Designing a minibinder against a phage head morphogenesis domain

A phenylalanine sits at the heart of this site, a large aromatic ring on a helical surface rich in alanine, leucine and glutamine. The target is a phage head morphogenesis domain-containing protein from Mycobacteriaceae, or possibly one domain of it, and the binder is a 63-residue pair of helices. All structures and effects on binding here come from computation, not from experiment.

Target sequence: MTSVEKFQASTDTLAAATQAQALAVYTAYQTGRLTRDQAVSLVAAVVNQFNAAAVSLADAALSAQIEQATGIPTPPTGIAPTDSTARLEKAVNTILTQDQPIPAEKIDLTRQLEDRASQPHTKEQPVESHRVEQSSEPLPEQKADELQEPPQPDTQMRIERLARSEPLETAQSATIEAMQHQPLIEGWTRQMDADPCQLCRWWWREGRIWPKEHPFQSHKGCNCQPKVVLAEKIESTMYTRSLQRDRAAARNDA

Starting binder: MEEEFEELFESYKNEFLEKVELVMEKSGGDAKDWFEDLMEETRRLFEAIKRLFLEIFRSYRRR

Predicted starting complex, target first:
Amino acid sequence: MTSVEKFQASTDTLAAATQAQALAVYTAYQTGRLTRDQAVSLVAAVVNQFNAAAVSLADAALSAQIEQATGIPTPPTGIAPTDSTARLEKAVNTILTQDQPIPAEKIDLTRQLEDRASQPHTKEQPVESHRVEQSSEPLPEQKADELQEPPQPDTQMRIERLARSEPLETAQSATIEAMQHQPLIEGWTRQMDADPCQLCRWWWREGRIWPKEHPFQSHKGCNCQPKVVLAEKIESTMYTRSLQRDRAAARNDA
Amino acid sequence: MEEEFEELFESYKNEFLEKVELVMEKSGGDAKDWFEDLMEETRRLFEAIKRLFLEIFRSYRRR
Repeated sequence: MTSVEKFQASTDTLAAATQAQALAVYTAYQTGRLTRDQAVSLVAAVVNQFNAAAVSLADAALSAQIEQATGIPTPPTGIAPTDSTARLEKAVNTILTQDQPIPAEKIDLTRQLEDRASQPHTKEQPVESHRVEQSSEPLPEQKADELQEPPQPDTQMRIERLARSEPLETAQSATIEAMQHQPLIEGWTRQMDADPCQLCRWWWREGRIWPKEHPFQSHKGCNCQPKVVLAEKIESTMYTRSLQRDRAAARNDA
Repeated sequence: MEEEFEELFESYKNEFLEKVELVMEKSGGDAKDWFEDLMEETRRLFEAIKRLFLEIFRSYRRR
């Protein structure tokens, strides 16, 4: 198992732990043990703290990958986690609001049309898949019978998806950030997880080497991770030449 | 270095546990067992993740 695959296993475990804890909080909210504000605060706190753990894990795992590839002791960079509590509370609040009827206010289609009209004309290739979620569907009939709905399965699923996706995406972003502080790194390739979606396969681009400054392209639930590519211009040592031979051998095995 | 990571993971765990305690206090003691179970599960999960990381880190590094 490669070092990046071990990292992916660790981030999967972290994401599962975050999901389990967020679900426990959501369940307590559903059974009346927590108020809505308490649930929002506590789910956001769970995700924020596991995101912080994801940053430290990514920083250390990157250093381990470099040490494994080079034999050069490589301490972690020490990048700090971002406090995302406010952003996460907004996200959780939005998810929990979907259990309530949509207010009887008009949708401002005029502003949406003006926003589209301000976009420059571009020549776009047609997309074969074009499901359009338009207002051709009737708006929900919200006036009666819906005041006391049971908890929606969609709400629980969205809490779980938020909680699982956040540390995975944080690990991806933190790895890219840590790379900026590691001079031996030139770029990265997309290491796909065990069951990549079609979008992840497209982003993989047959093993394209992305510049280390390029953001990691992601979607909800994605545990693809950046795999380090060392700078070839760091030459002139016996060790560096040995690494280049190992990379050439790995390419031939692929 | 491993000790620095252990300290970071401990601080992240402790910050979350402090938040849980604040929410528990505002609940007036109701469901105290549930909050204590959540805190214990949190301690267990953070310890498991920390150990997994240290095993991976040690497998890459030799002293």

Each design mutates the parent sequence, meaning the best binder so far, and is compared with it.

Binder L38, in the second helix, only grazes target Q21 and A24. Would the L38E variant bind less well than the parent sequence?

Prediction: Yes, far less well. No reliable bound arrangement emerges. The nearby surface is largely nonpolar, so burying a charge there is probably costly.

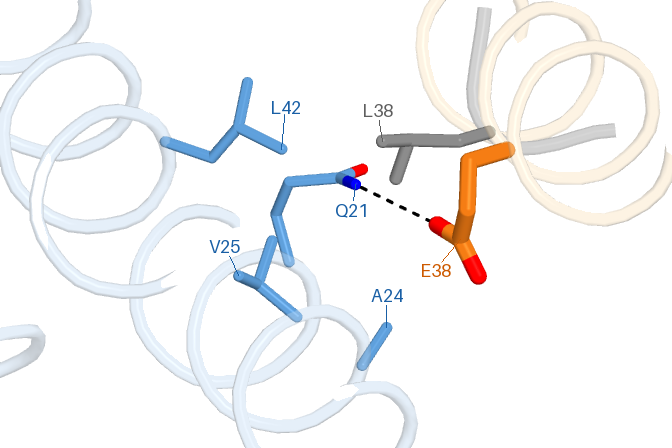
L38E near target Q21, A24, V25 and L42, with the old side chain gray, the new one orange and target residues blue. Only one of the repeated predictions is pictured each time, with dashes for its possible hydrogen bonds; a bond that most other predictions lack is treated as absent in the text.

Binder F53, in the second helix, rests against target L57 and A60. Can F53N be regarded as beneficial for engaging the target?

Prediction: No, it is detrimental. The binder's placement becomes uncertain, perhaps because these hydrocarbon side chains offer asparagine's amide no hydrogen-bond partner.

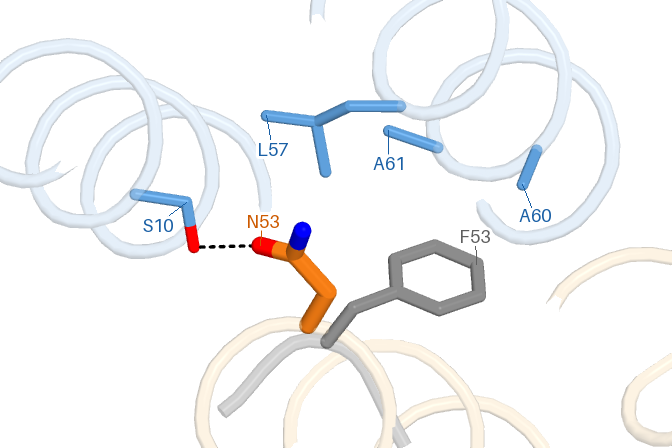
F53N beside target S10, L57, A60 and A61.

Binder E15, in the first helix, hydrogen-bonds to target Q49. What does E15K do to affinity?

Prediction: It raises it greatly, and E15K is carried forward. Lysine lies against target Q49 without the hydrogen bond, while binder L38 and E41 gain contacts with target V25 and Q21, respectively. Reversing the charge may help both helices settle onto the site.

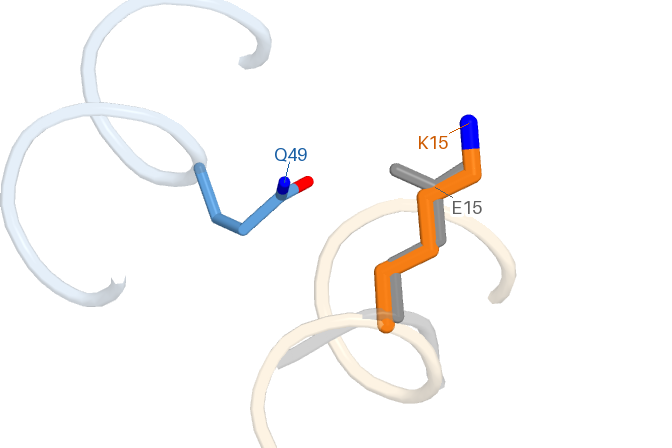
E15K next to target Q49.

Binder K15 now touches target Q49, while binder R62, in the tail, has no lasting partner. Would swapping the parent sequence for K15Y+R62M improve our hit?

Prediction: No, it is a large setback. Tyrosine still reaches target Q49 and methionine stays free, but the new contacts of binder L38 and E41 vanish, as does the hydrogen bond from binder K19 to target S41. The bulky ring may shift the binder, though neither mutation is tested alone.

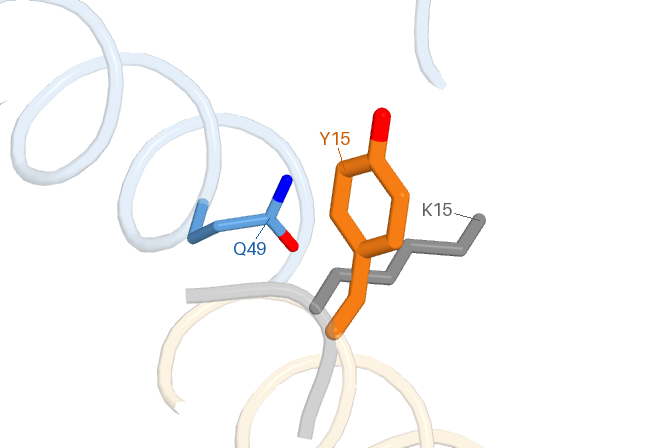
K15Y next to target Q49.

Binder S27, late in the first helix, hydrogen-bonds to target Q38. Can the S27Y variant out-bind the parent sequence?

Prediction: No, it falls far short. Tyrosine leans on target Q38 but loses the bond, suggesting that a small hydroxyl-bearing side chain fits this edge better than a ring.

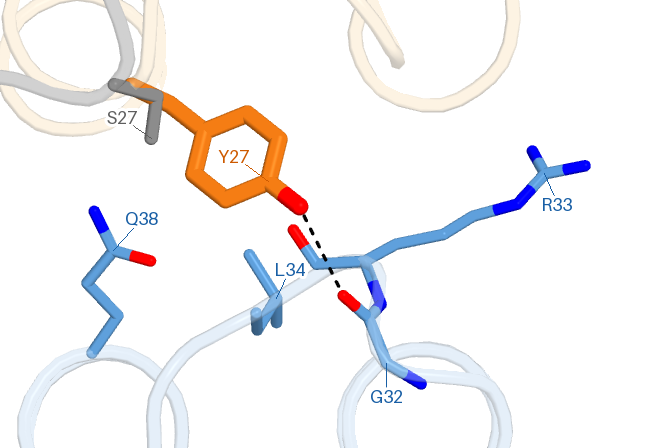
S27Y among target G32, R33, L34 and Q38.

Binder E41, in the second helix, lies against target Q21. Would you expect E41M to destabilise the complex?

Prediction: Yes, the complex is likely much less stable. Methionine touches the same glutamine and finds no new partner, so the contacts leave the drop unexplained.

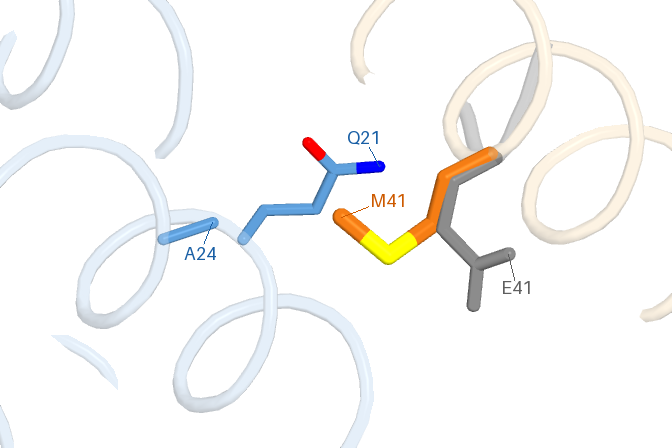
E41M beside target Q21 and A24.

Binder L8, in the first helix, just brushes target S56. Would the L8M variant bind less well than the parent sequence?

Prediction: Yes, far less well. Methionine meets target S56 more fully and binder Y60 gains a hydrogen bond to target S3, but binder K15, L38 and E41 lose contacts. A closer fit at one end may come at the expense of the rest.

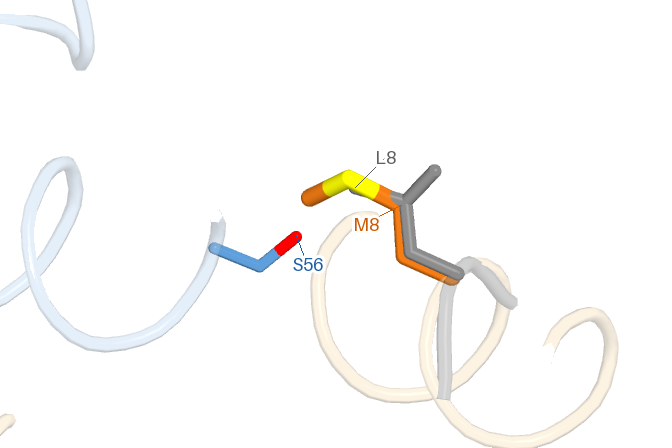
L8M next to target S56.

Binder K19, in the first helix, hydrogen-bonds to target S41 and lies across target A45. Can K19L be regarded as beneficial?

Prediction: No, it is highly detrimental. The complex has no dependable geometry. Lysine offers both a hydrocarbon stem and a polar tip, and leucine presumably replaces only the stem.

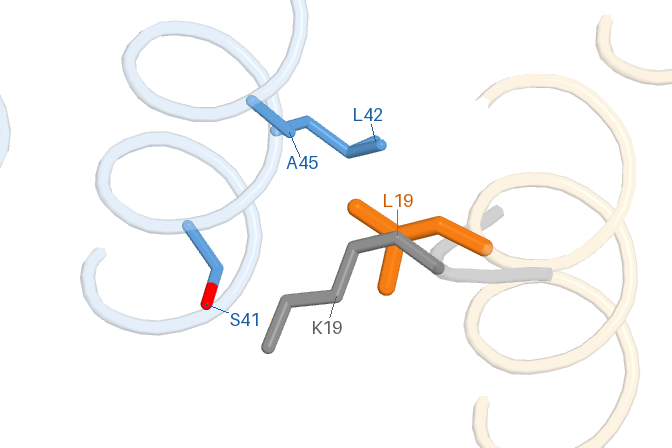
K19L near target S41, L42 and A45.

Binder F16, in the first helix, covers target A45, V46 and Q49, and binder E41 touches target Q21. What does F16L+E41M do to affinity?

Prediction: It raises it, and both mutations join the parent sequence. Leucine keeps the ring's partners, and methionine reaches target A20 as well as Q21. Binder Y12 gains a backbone hydrogen bond with target Q49, which binder K15 releases, and binder W34 and L38 meet target L42 and Q21, respectively. Since E41M alone fares badly on the same parent, F16L makes the difference, perhaps by letting the helices sit closer. Whether it would help without E41M is unknown.

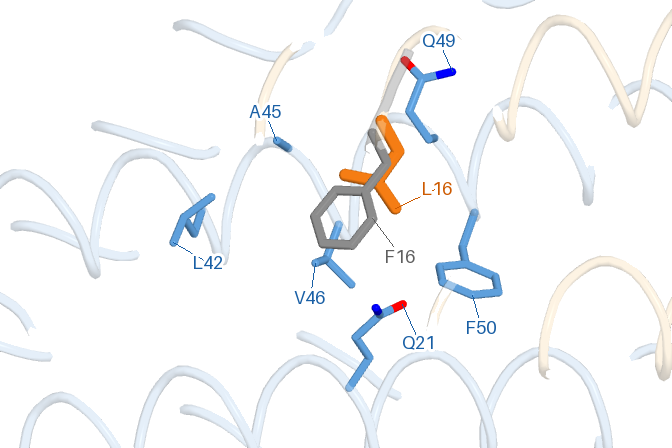
F16L among target A45, V46, Q49 and F50.

Binder T42, in the second helix, hydrogen-bonds to target Q21, and the binder's terminal R63 touches target Q68. Would swapping the parent sequence for T42K+R63P improve our hit?

Prediction: No, it is a major setback. The binder cannot be placed with confidence. Lysine may be too long to reproduce threonine's bond, although proline could share the blame.

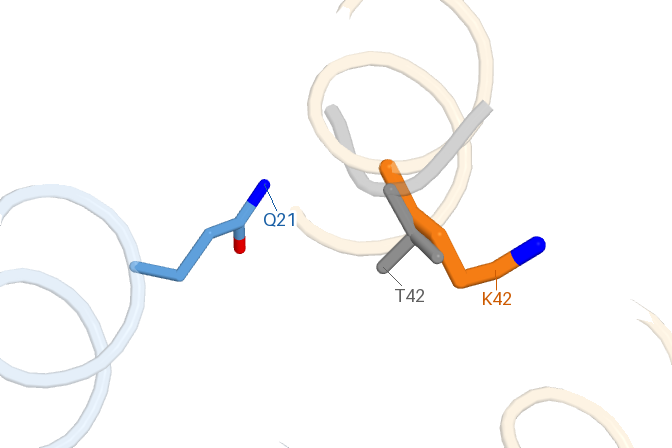
T42K next to target Q21.

In the second helix, binder I49 touches target L14 and F50, and binder F53 covers target L57, A60 and A61. Can I49W+F53T out-bind the parent sequence?

Prediction: No, it falls short. Both new residues hydrogen-bond to target S10, and tryptophan spreads over target T13, L14, A53 and L57. However, binder F9 loses target A53 and binder L38 loses target Q21. The large indole may crowd the core, but its effect cannot be separated from threonine's.

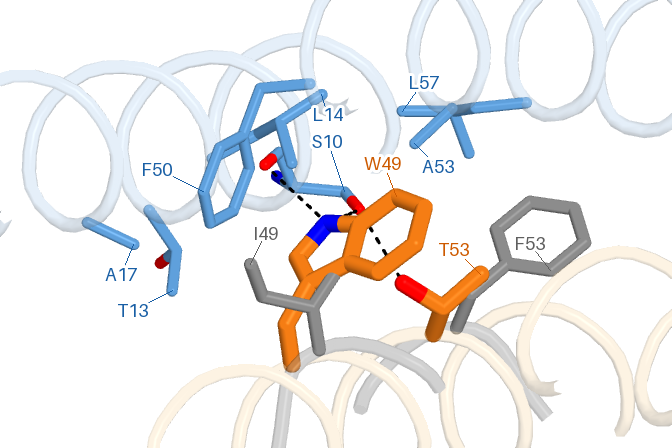
I49W+F53T among target S10, T13, L14, F50, A53 and L57.

Binder F53 thus still covers target L57, A60 and A61. Would you expect F53A to destabilise the complex?

Prediction: No, the complex is likely stabilised, and F53A is kept. Alanine hardly reaches target L57, while binder F57 moves from target A64 to A61, apparently using the vacated space. The ring seems dispensable, so the earlier asparagine result may reflect polarity more than lost bulk, though that design has a different parent.

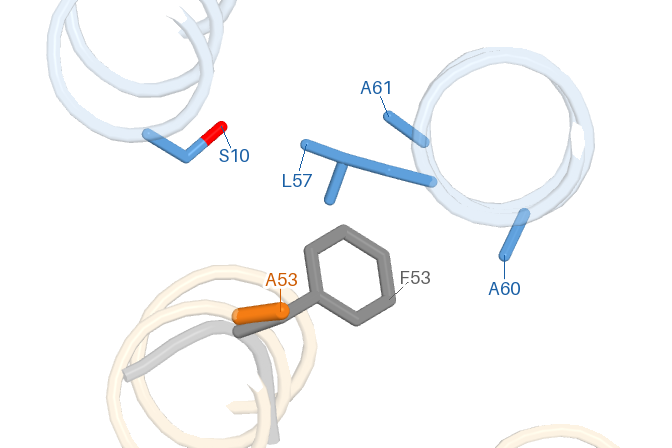
F53A beside target S10, L57, A60 and A61.

Binder F5, early in the first helix, sits on target S56, L57 and A60. Would the F5L variant bind less well than the parent sequence?

Prediction: No, about as well, and the parent stays unchanged. Leucine retains only target A60. Other contacts reshuffle, with binder F9 reaching target S56 and binder I56 reaching target A61, which may compensate.

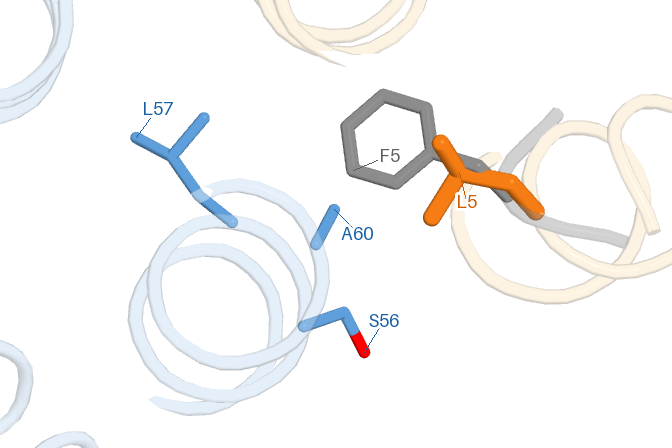
F5L near target S56, L57 and A60.

Binder F5 remains on that patch, and binder L8 skims target S56. Can F5K+L8M be regarded as beneficial?

Prediction: No, the pair is detrimental. Lysine leaves the patch for target P76, and methionine scarcely touches target S56. Losing nonpolar cover plausibly hurts, but L8M is unfavorable alone in an earlier parent and may contribute.

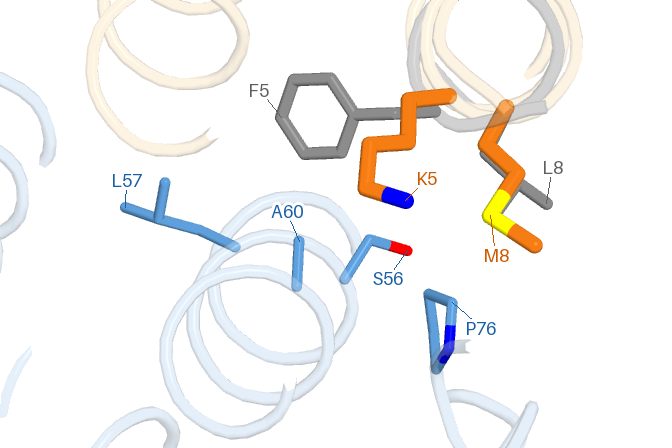
F5K+L8M near target S56, L57, A60 and P76.

Binder F9, in the first helix, presses on target A53. What does F9R do to affinity?

Prediction: It lowers it sharply. No convincing bound structure results, probably because arginine brings a charge to a small nonpolar spot with nothing to balance it.

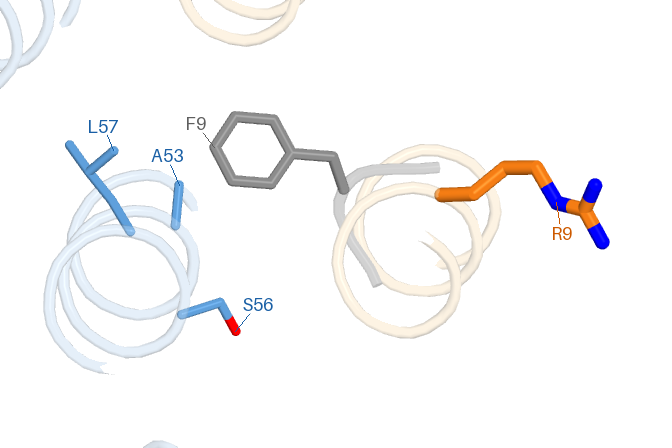
F9R laid onto the parent's pose, near target A53, S56 and L57.

The best design overall carries E15K+F16L+E41M+F53A. Its interface is confidently modelled, and it is predicted to bind far better than the starting binder.

Final binder: MEEEFEELFESYKNKLLEKVELVMEKSGGDAKDWFEDLMEMTRRLFEAIKRLALEIFRSYRRR

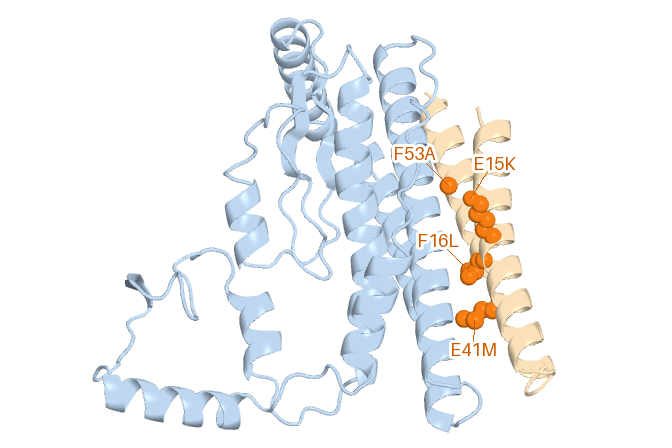
The final complex, with the target pale blue, the binder pale orange and the side chains changed from the start as orange spheres.

What does this target want from a binder? The predictions favor a nonpolar face across both helices. Binder F5, F9, Y12, L16 and V23 follow the target helix from Q38 to A60. Binder W34, L38, M41, L45, I49 and L52 cover the stretch from target S10 to L34, while binder F46 meets target F50, the central phenylalanine, and binder F57 and Y60 close the far end. Hydrogen bonds punctuate this face, notably from binder Y12, K19 and T42 to target S56, S41 and Q21, respectively.

On the binder, the predictions favor lysine at 15, although it ends with no steady target contact, along with lysine at 19, serine over tyrosine at 27, and alanine at 53. Methionine at 41 is favored only alongside leucine at 16, and position 5 accepts phenylalanine or leucine. They disfavor charge at 9 and 38, methionine at 8 and asparagine at 53, and, less certainly, lysine at 5 or 42 and large rings at 15 or 49. On this alanine-rich surface, modest side chains that let the whole binder settle appear preferable to added bulk.